Biochemist: The target is a histidine kinase from Chloroflexus: MSKTERVAEWMTENPVCVPPDFSALAAYERMRARGVRRMPVVDKQSKLVGIITRSDIEQAMSHPRDEEERRLARFNLAGQTVAELMTPNPLTIASSDSIGKAAAIMVRARVSGLPVVDEGRLVGIITESDIFRLVASTWAAEETE

The starting minibinder is: MLEEFLKEFPKDAKEKFEKLKKFKNKEEVISYFKKNKDKMSEEELKFYAIGAMLFEQYEEEKQ

Here is the predicted structure of the unmutated complex.
Amino acid sequence: MSKTERVAEWMTENPVCVPPDFSALAAYERMRARGVRRMPVVDKQSKLVGIITRSDIEQAMSHPRDEEERRLARFNLAGQTVAELMTPNPLTIASSDSIGKAAAIMVRARVSGLPVVDEGRLVGIITESDIFRLVASTWAAEETE
Amino acid sequence: MLEEFLKEFPKDAKEKFEKLKKFKNKEEVISYFKKNKDKMSEEELKFYAIGAMLFEQYEEEKQ
């Protein structure tokens, strides 16, 4: 029988979140300040309504090439909301689900991260990087010689 | 084996992961990964890690 790892064991608890009415600029600055590449989007009742990634915001910036273009891109981002750039109603997974199930959902839906929701409440986020760390941990223990 | 599991996936995912069908199970994928990891790109490392977990899911669904 194969060993089954659970999402709860590898997820990031209490993920950094953002409201849907935040400006895209404020969300981008939060990602940079907190060192995260994606944030669940939650409303005032802590209900999950979307997910926004650094890539989503950077695509809206149109790849600025100098300081003036960067200033304009930041100004334009200040006029856009998280809700406008986010992926609404993202697929989710339960903390009790297996990592294998998370991997299958990520591949089927072509997403690299899943909000973790238990009983309608956001409890974490699980990513492809977490899956990589799980797999790598099994071999690192075997390689200590 | 994995081939049957992949039938329900989108075409591009099925094509991407089809080369894993040469392995029998998760343990063979992990063994290959360990043996070759120093020669792999970051994308390849992620590919095989995800592949190992797809085998785990397949085995669970079989039970």

Structural biologist: All structures and outcomes here are computed predictions, not experimental measurements.

Biochemist: What happens with the binder substitutions F5Y and I30L?

Structural biologist: The variant ranks far better and becomes the incumbent, the design that subsequent variants build on. In helix 1, Y5 only grazes target A104 and R108, as F5 did. In helix 3, position 30 trades a faint contact with target T138 for one with V135. Such light contacts don't explain the gain, and neither substitution can take the credit alone.

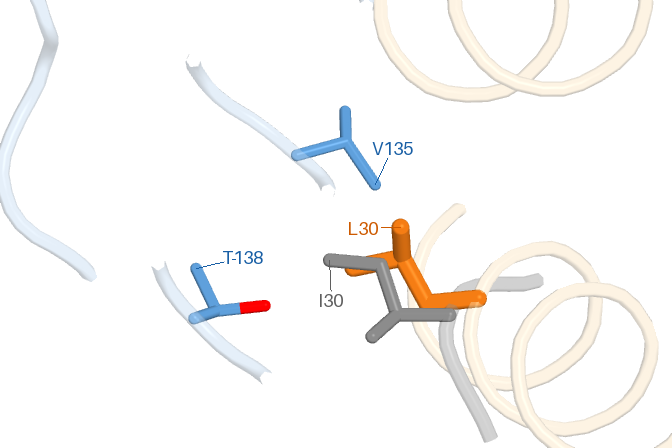
Binder I30L, with the old side chain gray, the new one orange, and target V135 and T138 blue. These views use one predicted model apiece and draw its polar contacts as dashes; the text follows the consensus of the predictions, so the two can differ.

Biochemist: And adding F33S?

Structural biologist: That is computed to be favorable, and it is carried forward. F33 in helix 3 lay against target F132, V135 and W139, whereas serine just brushes W139. Lost contacts alone don't explain an improvement, though a smaller residue may let neighboring side chains settle more comfortably.

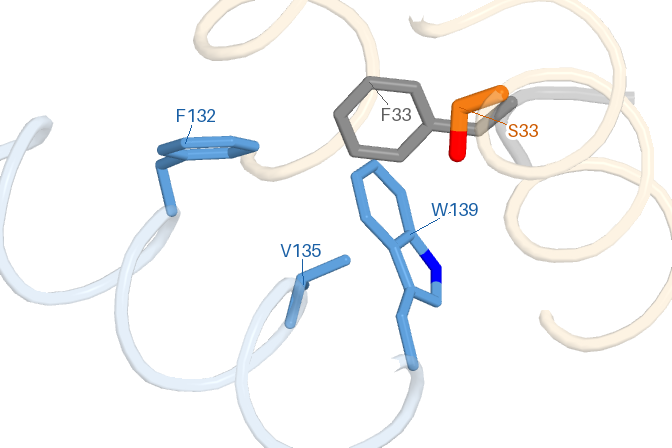
F33S beside target F132, V135 and W139.

Biochemist: How do E8D and I50Y fare together?

Structural biologist: They rank far worse, so the incumbent stays. The shorter aspartate loses E8's salt bridge to target R108. In helix 4, Y50 keeps isoleucine's contacts with target A103, E128 and I131, adds M106 and V107, and hydrogen-bonds to E128. The missing bridge or crowding by the ring could outweigh those additions.

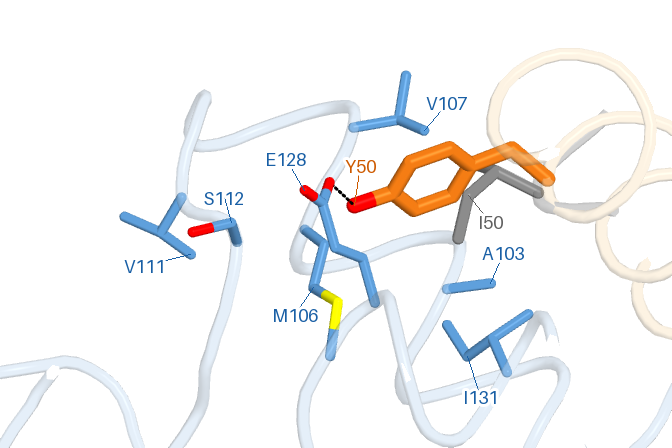
I50Y among target A103, M106, V107, E128 and I131.

Biochemist: What about P10N, in the loop after helix 1?

Structural biologist: It ranks about the same and isn't kept. Proline rests on target R108 and R110. Asparagine still meets R110 and hydrogen-bonds to the backbone of V107 and R108, but losses elsewhere, including binder E8's salt bridge, may cancel the benefit.

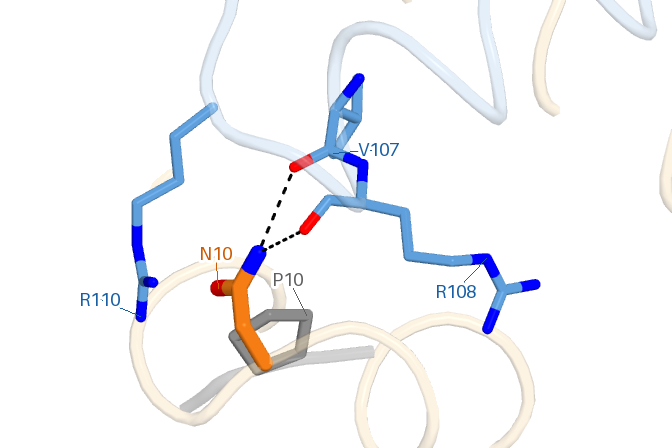
P10N with target V107, R108 and R110.

Biochemist: Suppose E8D is paired with L45Y?

Structural biologist: This variant is expected to be a much weaker binder. Again D8 forms no bridge to target R108. In helix 4, Y45 retains leucine's contact with target F132 and also reaches W139. The recurrence casts suspicion on E8D, but its effect isn't separated from that of either tyrosine.

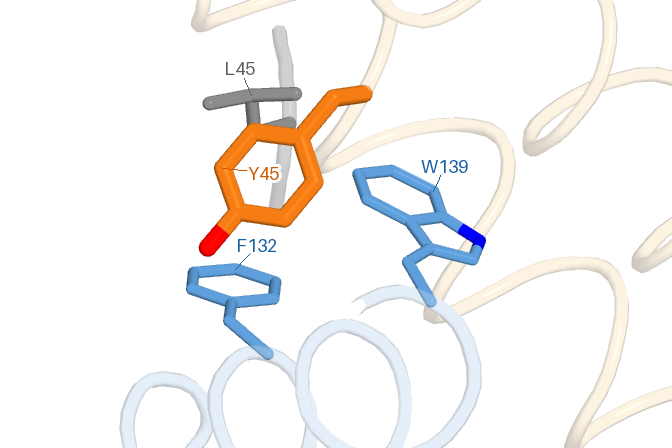
L45Y next to target F132 and W139.

Biochemist: What does L30M do?

Structural biologist: The ranking is essentially unchanged, and leucine stays. In the incumbent, L30 sits against target V135, while methionine leans on T138 instead. One modest contact seems to replace another.

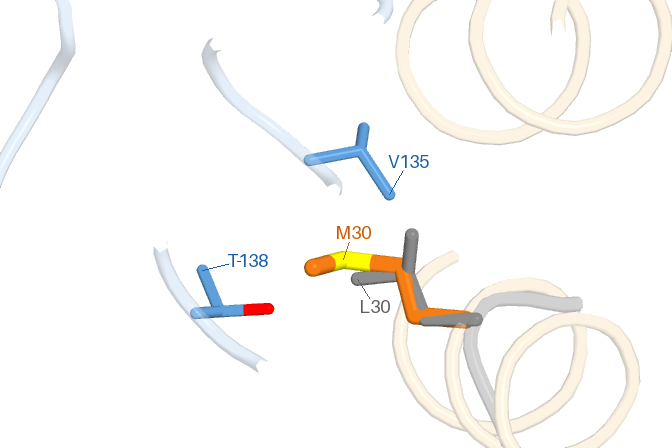
L30M near target V135 and T138.

Biochemist: And F9L, in the binder's loop?

Structural biologist: It is computed to be unfavorable. Both side chains lie against target V107 and R108, so the partners alone don't explain it. The broad aromatic ring may cover valine and the long arginine side chain better than leucine can.

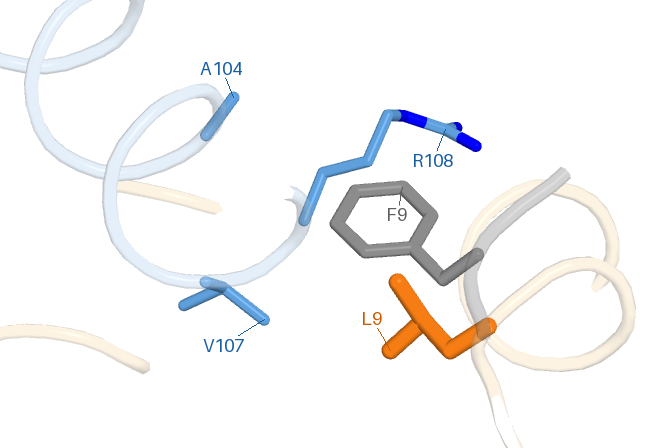
F9L alongside target A104, V107 and R108.

Biochemist: How does K46H in helix 4 compare?

Structural biologist: It ranks about level with the incumbent, which stays. K46 contacts target E128 and hydrogen-bonds to S129, but lies near the positive charge of target R37. Histidine touches S129 and F132 with neither that hydrogen bond nor the like-charge encounter, plausibly an even trade.

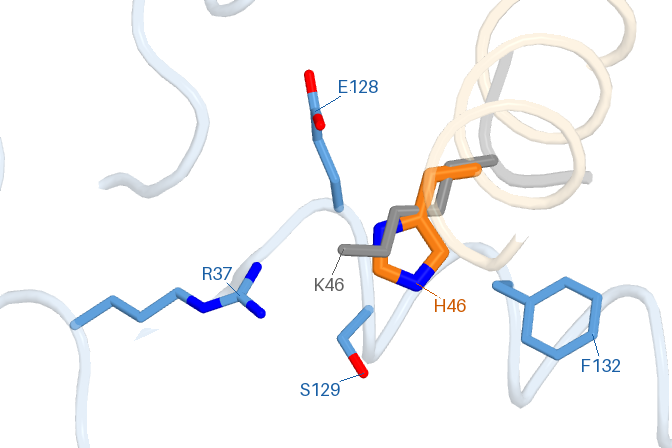
K46H amid target R37, E128, S129 and F132.

Biochemist: What comes of D12V with E61M?

Structural biologist: The pair ranks worse. In helix 2, valine still touches target R110 but cannot make aspartate's salt bridge to it. In helix 4, E61 only skimmed target R108, and methionine finds no consistent partner. The lost bridge is the likelier cause, though it isn't isolated.

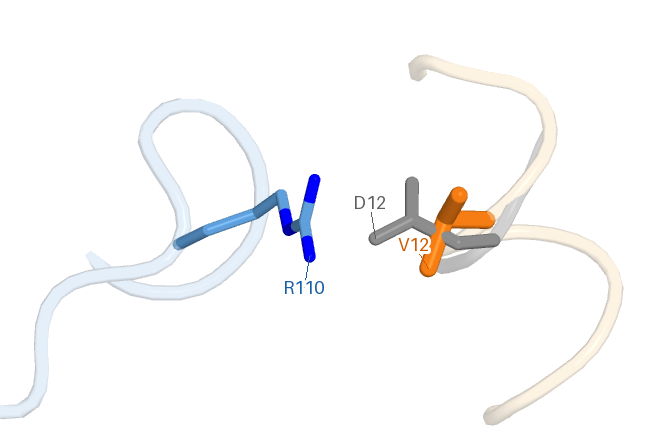
D12V beside target R110.

Biochemist: And L45D together with M53L?

Structural biologist: That is computed to be highly unfavorable. The variant cannot be placed reliably on the target, so its contacts are unknown. In the incumbent, these helix 4 positions meet hydrophobic residues, L45 against target F132 and M53 against target I99. Burying a carboxylate against phenylalanine could be costly, but either substitution may contribute.

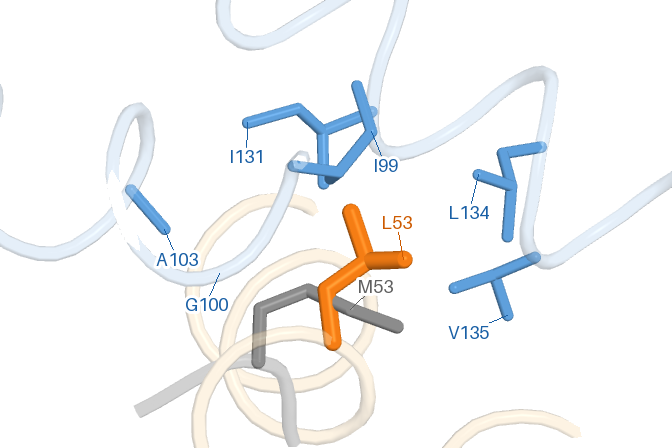
M53L, with the variant laid onto the incumbent's pose, near target I99, A103 and I131.

Biochemist: What is the effect of P10A?

Structural biologist: A weaker binder is expected. Proline nestles against target R108 and R110, while alanine hardly reaches R110. Asparagine was tolerated here, so proline's rigidity seems less important than keeping some contact with this part of the target.

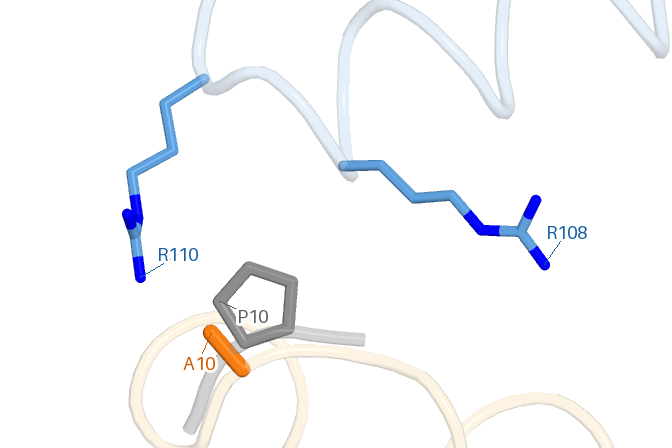
P10A with target R108 and R110.

Biochemist: How about M53I plus Q57G?

Structural biologist: The variant ranks far worse. I53 keeps the contact with target I99 and adds A103, I131 and V135. One helical turn along, Q57 lay over target G100 and K101 and hydrogen-bonded to S98 and the K101 backbone, but glycine merely grazes G100. Losing those bonds probably hurts, and both glycine and beta-branched isoleucine may suit the helix less well.

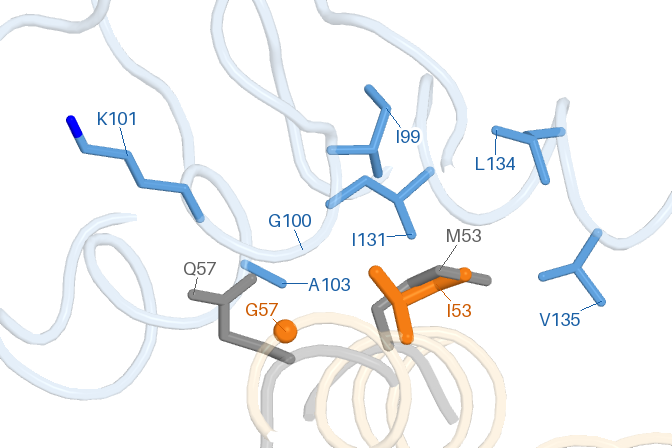
M53I and Q57G facing target I99, G100, K101, A103, I131 and V135.

Biochemist: And M53L by itself?

Structural biologist: It is computed to be unfavorable. Leucine touches target A103 and I131 as well as I99, but binder Q57 loses its hydrogen bond to target S98. Flexible, unbranched methionine may fit without disturbing its neighbors. The setback is smaller than with L45D included, suggesting that the aspartate added harm of its own.

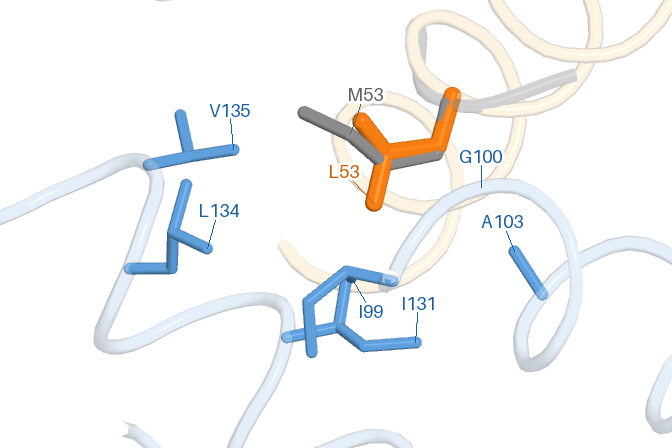
M53L among target I99, A103 and I131.

Biochemist: Where does L45K with Q57G land?

Structural biologist: It ranks worse than the incumbent. K45 keeps the contact with target F132 and adds W139, presumably through its hydrocarbon stem. G57 again lacks glutamine's hydrogen bonds and scarcely meets target G100 and K101. New contacts elsewhere, including a salt bridge from binder E61 to target R108, apparently don't compensate.

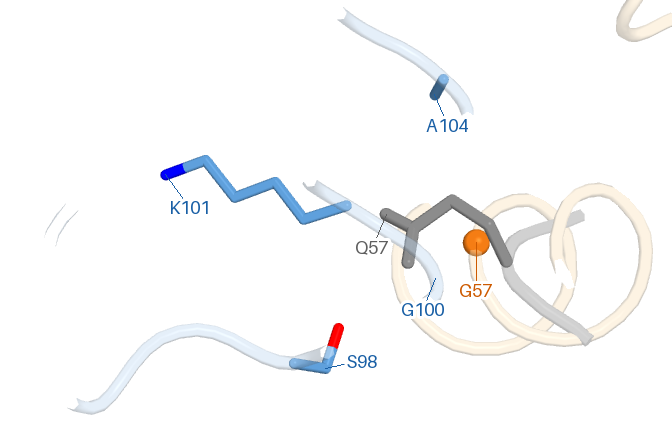
Q57G near target S98, G100, K101 and A104.

Biochemist: What if M53L comes with E60L?

Structural biologist: That variant is expected to bind more weakly. L53 contacts target G100 and I131 in addition to I99. Near the end of helix 4, L60 cannot make glutamate's hydrogen bond to target T4 and only brushes T4 and S98. M53L is unfavorable alone, so the share of E60L is unclear.

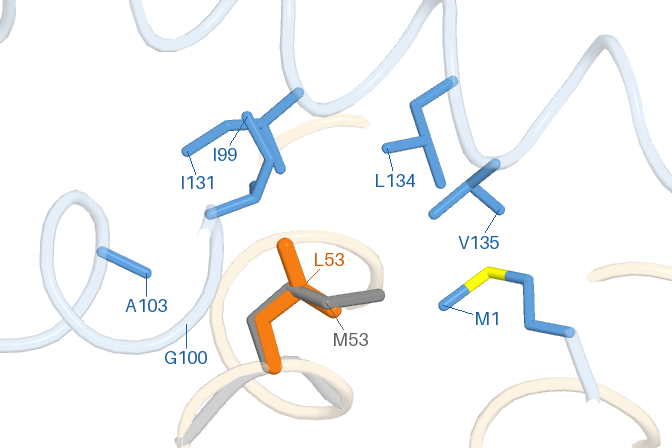
M53L with target I99, G100 and I131.

Biochemist: And F9Y with K46Y?

Structural biologist: Together they rank worse. Y9 keeps phenylalanine's contacts with target V107 and R108. Y46 lies against target E128, S129 and F132 but lacks lysine's hydrogen bond to S129. Binder E8 and E60 also lose their links to target R108 and T4. These polar losses may matter, but neither tyrosine can be singled out.

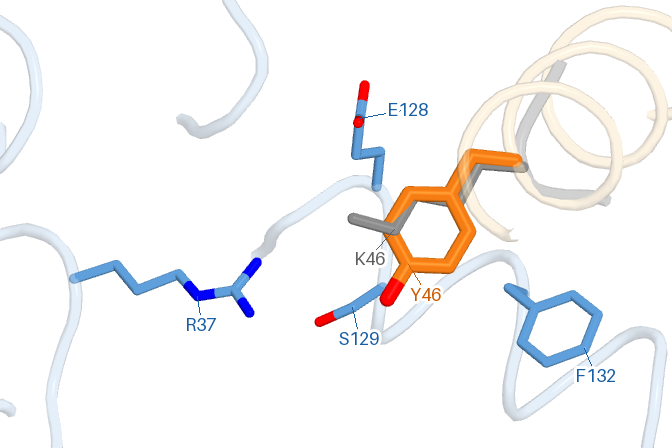
K46Y beside target R37, E128, S129 and F132.

Biochemist: Which design ranks best overall?

Structural biologist: The incumbent carrying F5Y, I30L and F33S, which ranks far better than the start and has a confidently predicted interface: MLEEYLKEFPKDAKEKFEKLKKFKNKEEVLSYSKKNKDKMSEEELKFYAIGAMLFEQYEEEKQ

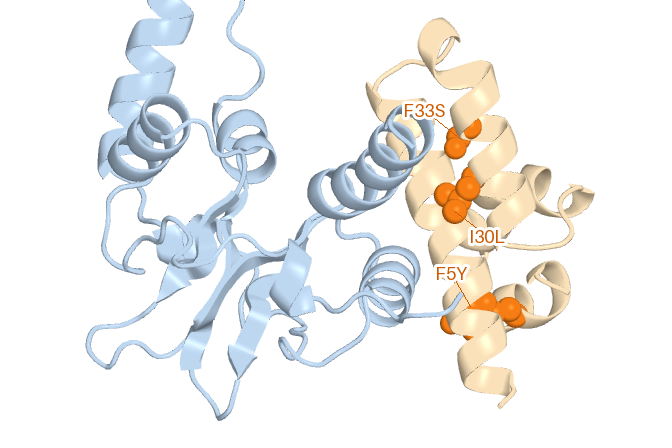
The whole final complex, with the target pale blue, the binder pale orange and side chains that differ from the start as orange spheres.

Biochemist: So what does this target want from a binder?

Structural biologist: The predictions favor a hydrophobic face on binder helix 4, where L45, A49, I50, M53 and L54 cover target I99, A103, A104, V107, I131, F132 and V135. Methionine is preferred to leucine at 53. Polar residues flank that face, with binder Q57 hydrogen-bonding to target S98 and K101, and binder E60 to target T4.

Around target V107, R108 and R110, they favor phenylalanine at binder position 9, proline or asparagine at 10, and acids that reach the arginines, E8 and D12. On helix 3, small serine is preferred to phenylalanine at 33, while binder K34 and K37 lie against target W139. Binder position 30 accepts leucine or methionine, and 46 lysine or histidine.

The predictions argue against F9L, P10A and M53L individually. With less certainty, because the substitutions came in pairs, they also discourage shortening E8, removing the charge at 12, and placing a charge at 45, tyrosine at 45 or 50, or glycine at 57. They tend to favor side chains that fit while preserving the surrounding polar contacts over ones that simply touch more of the target.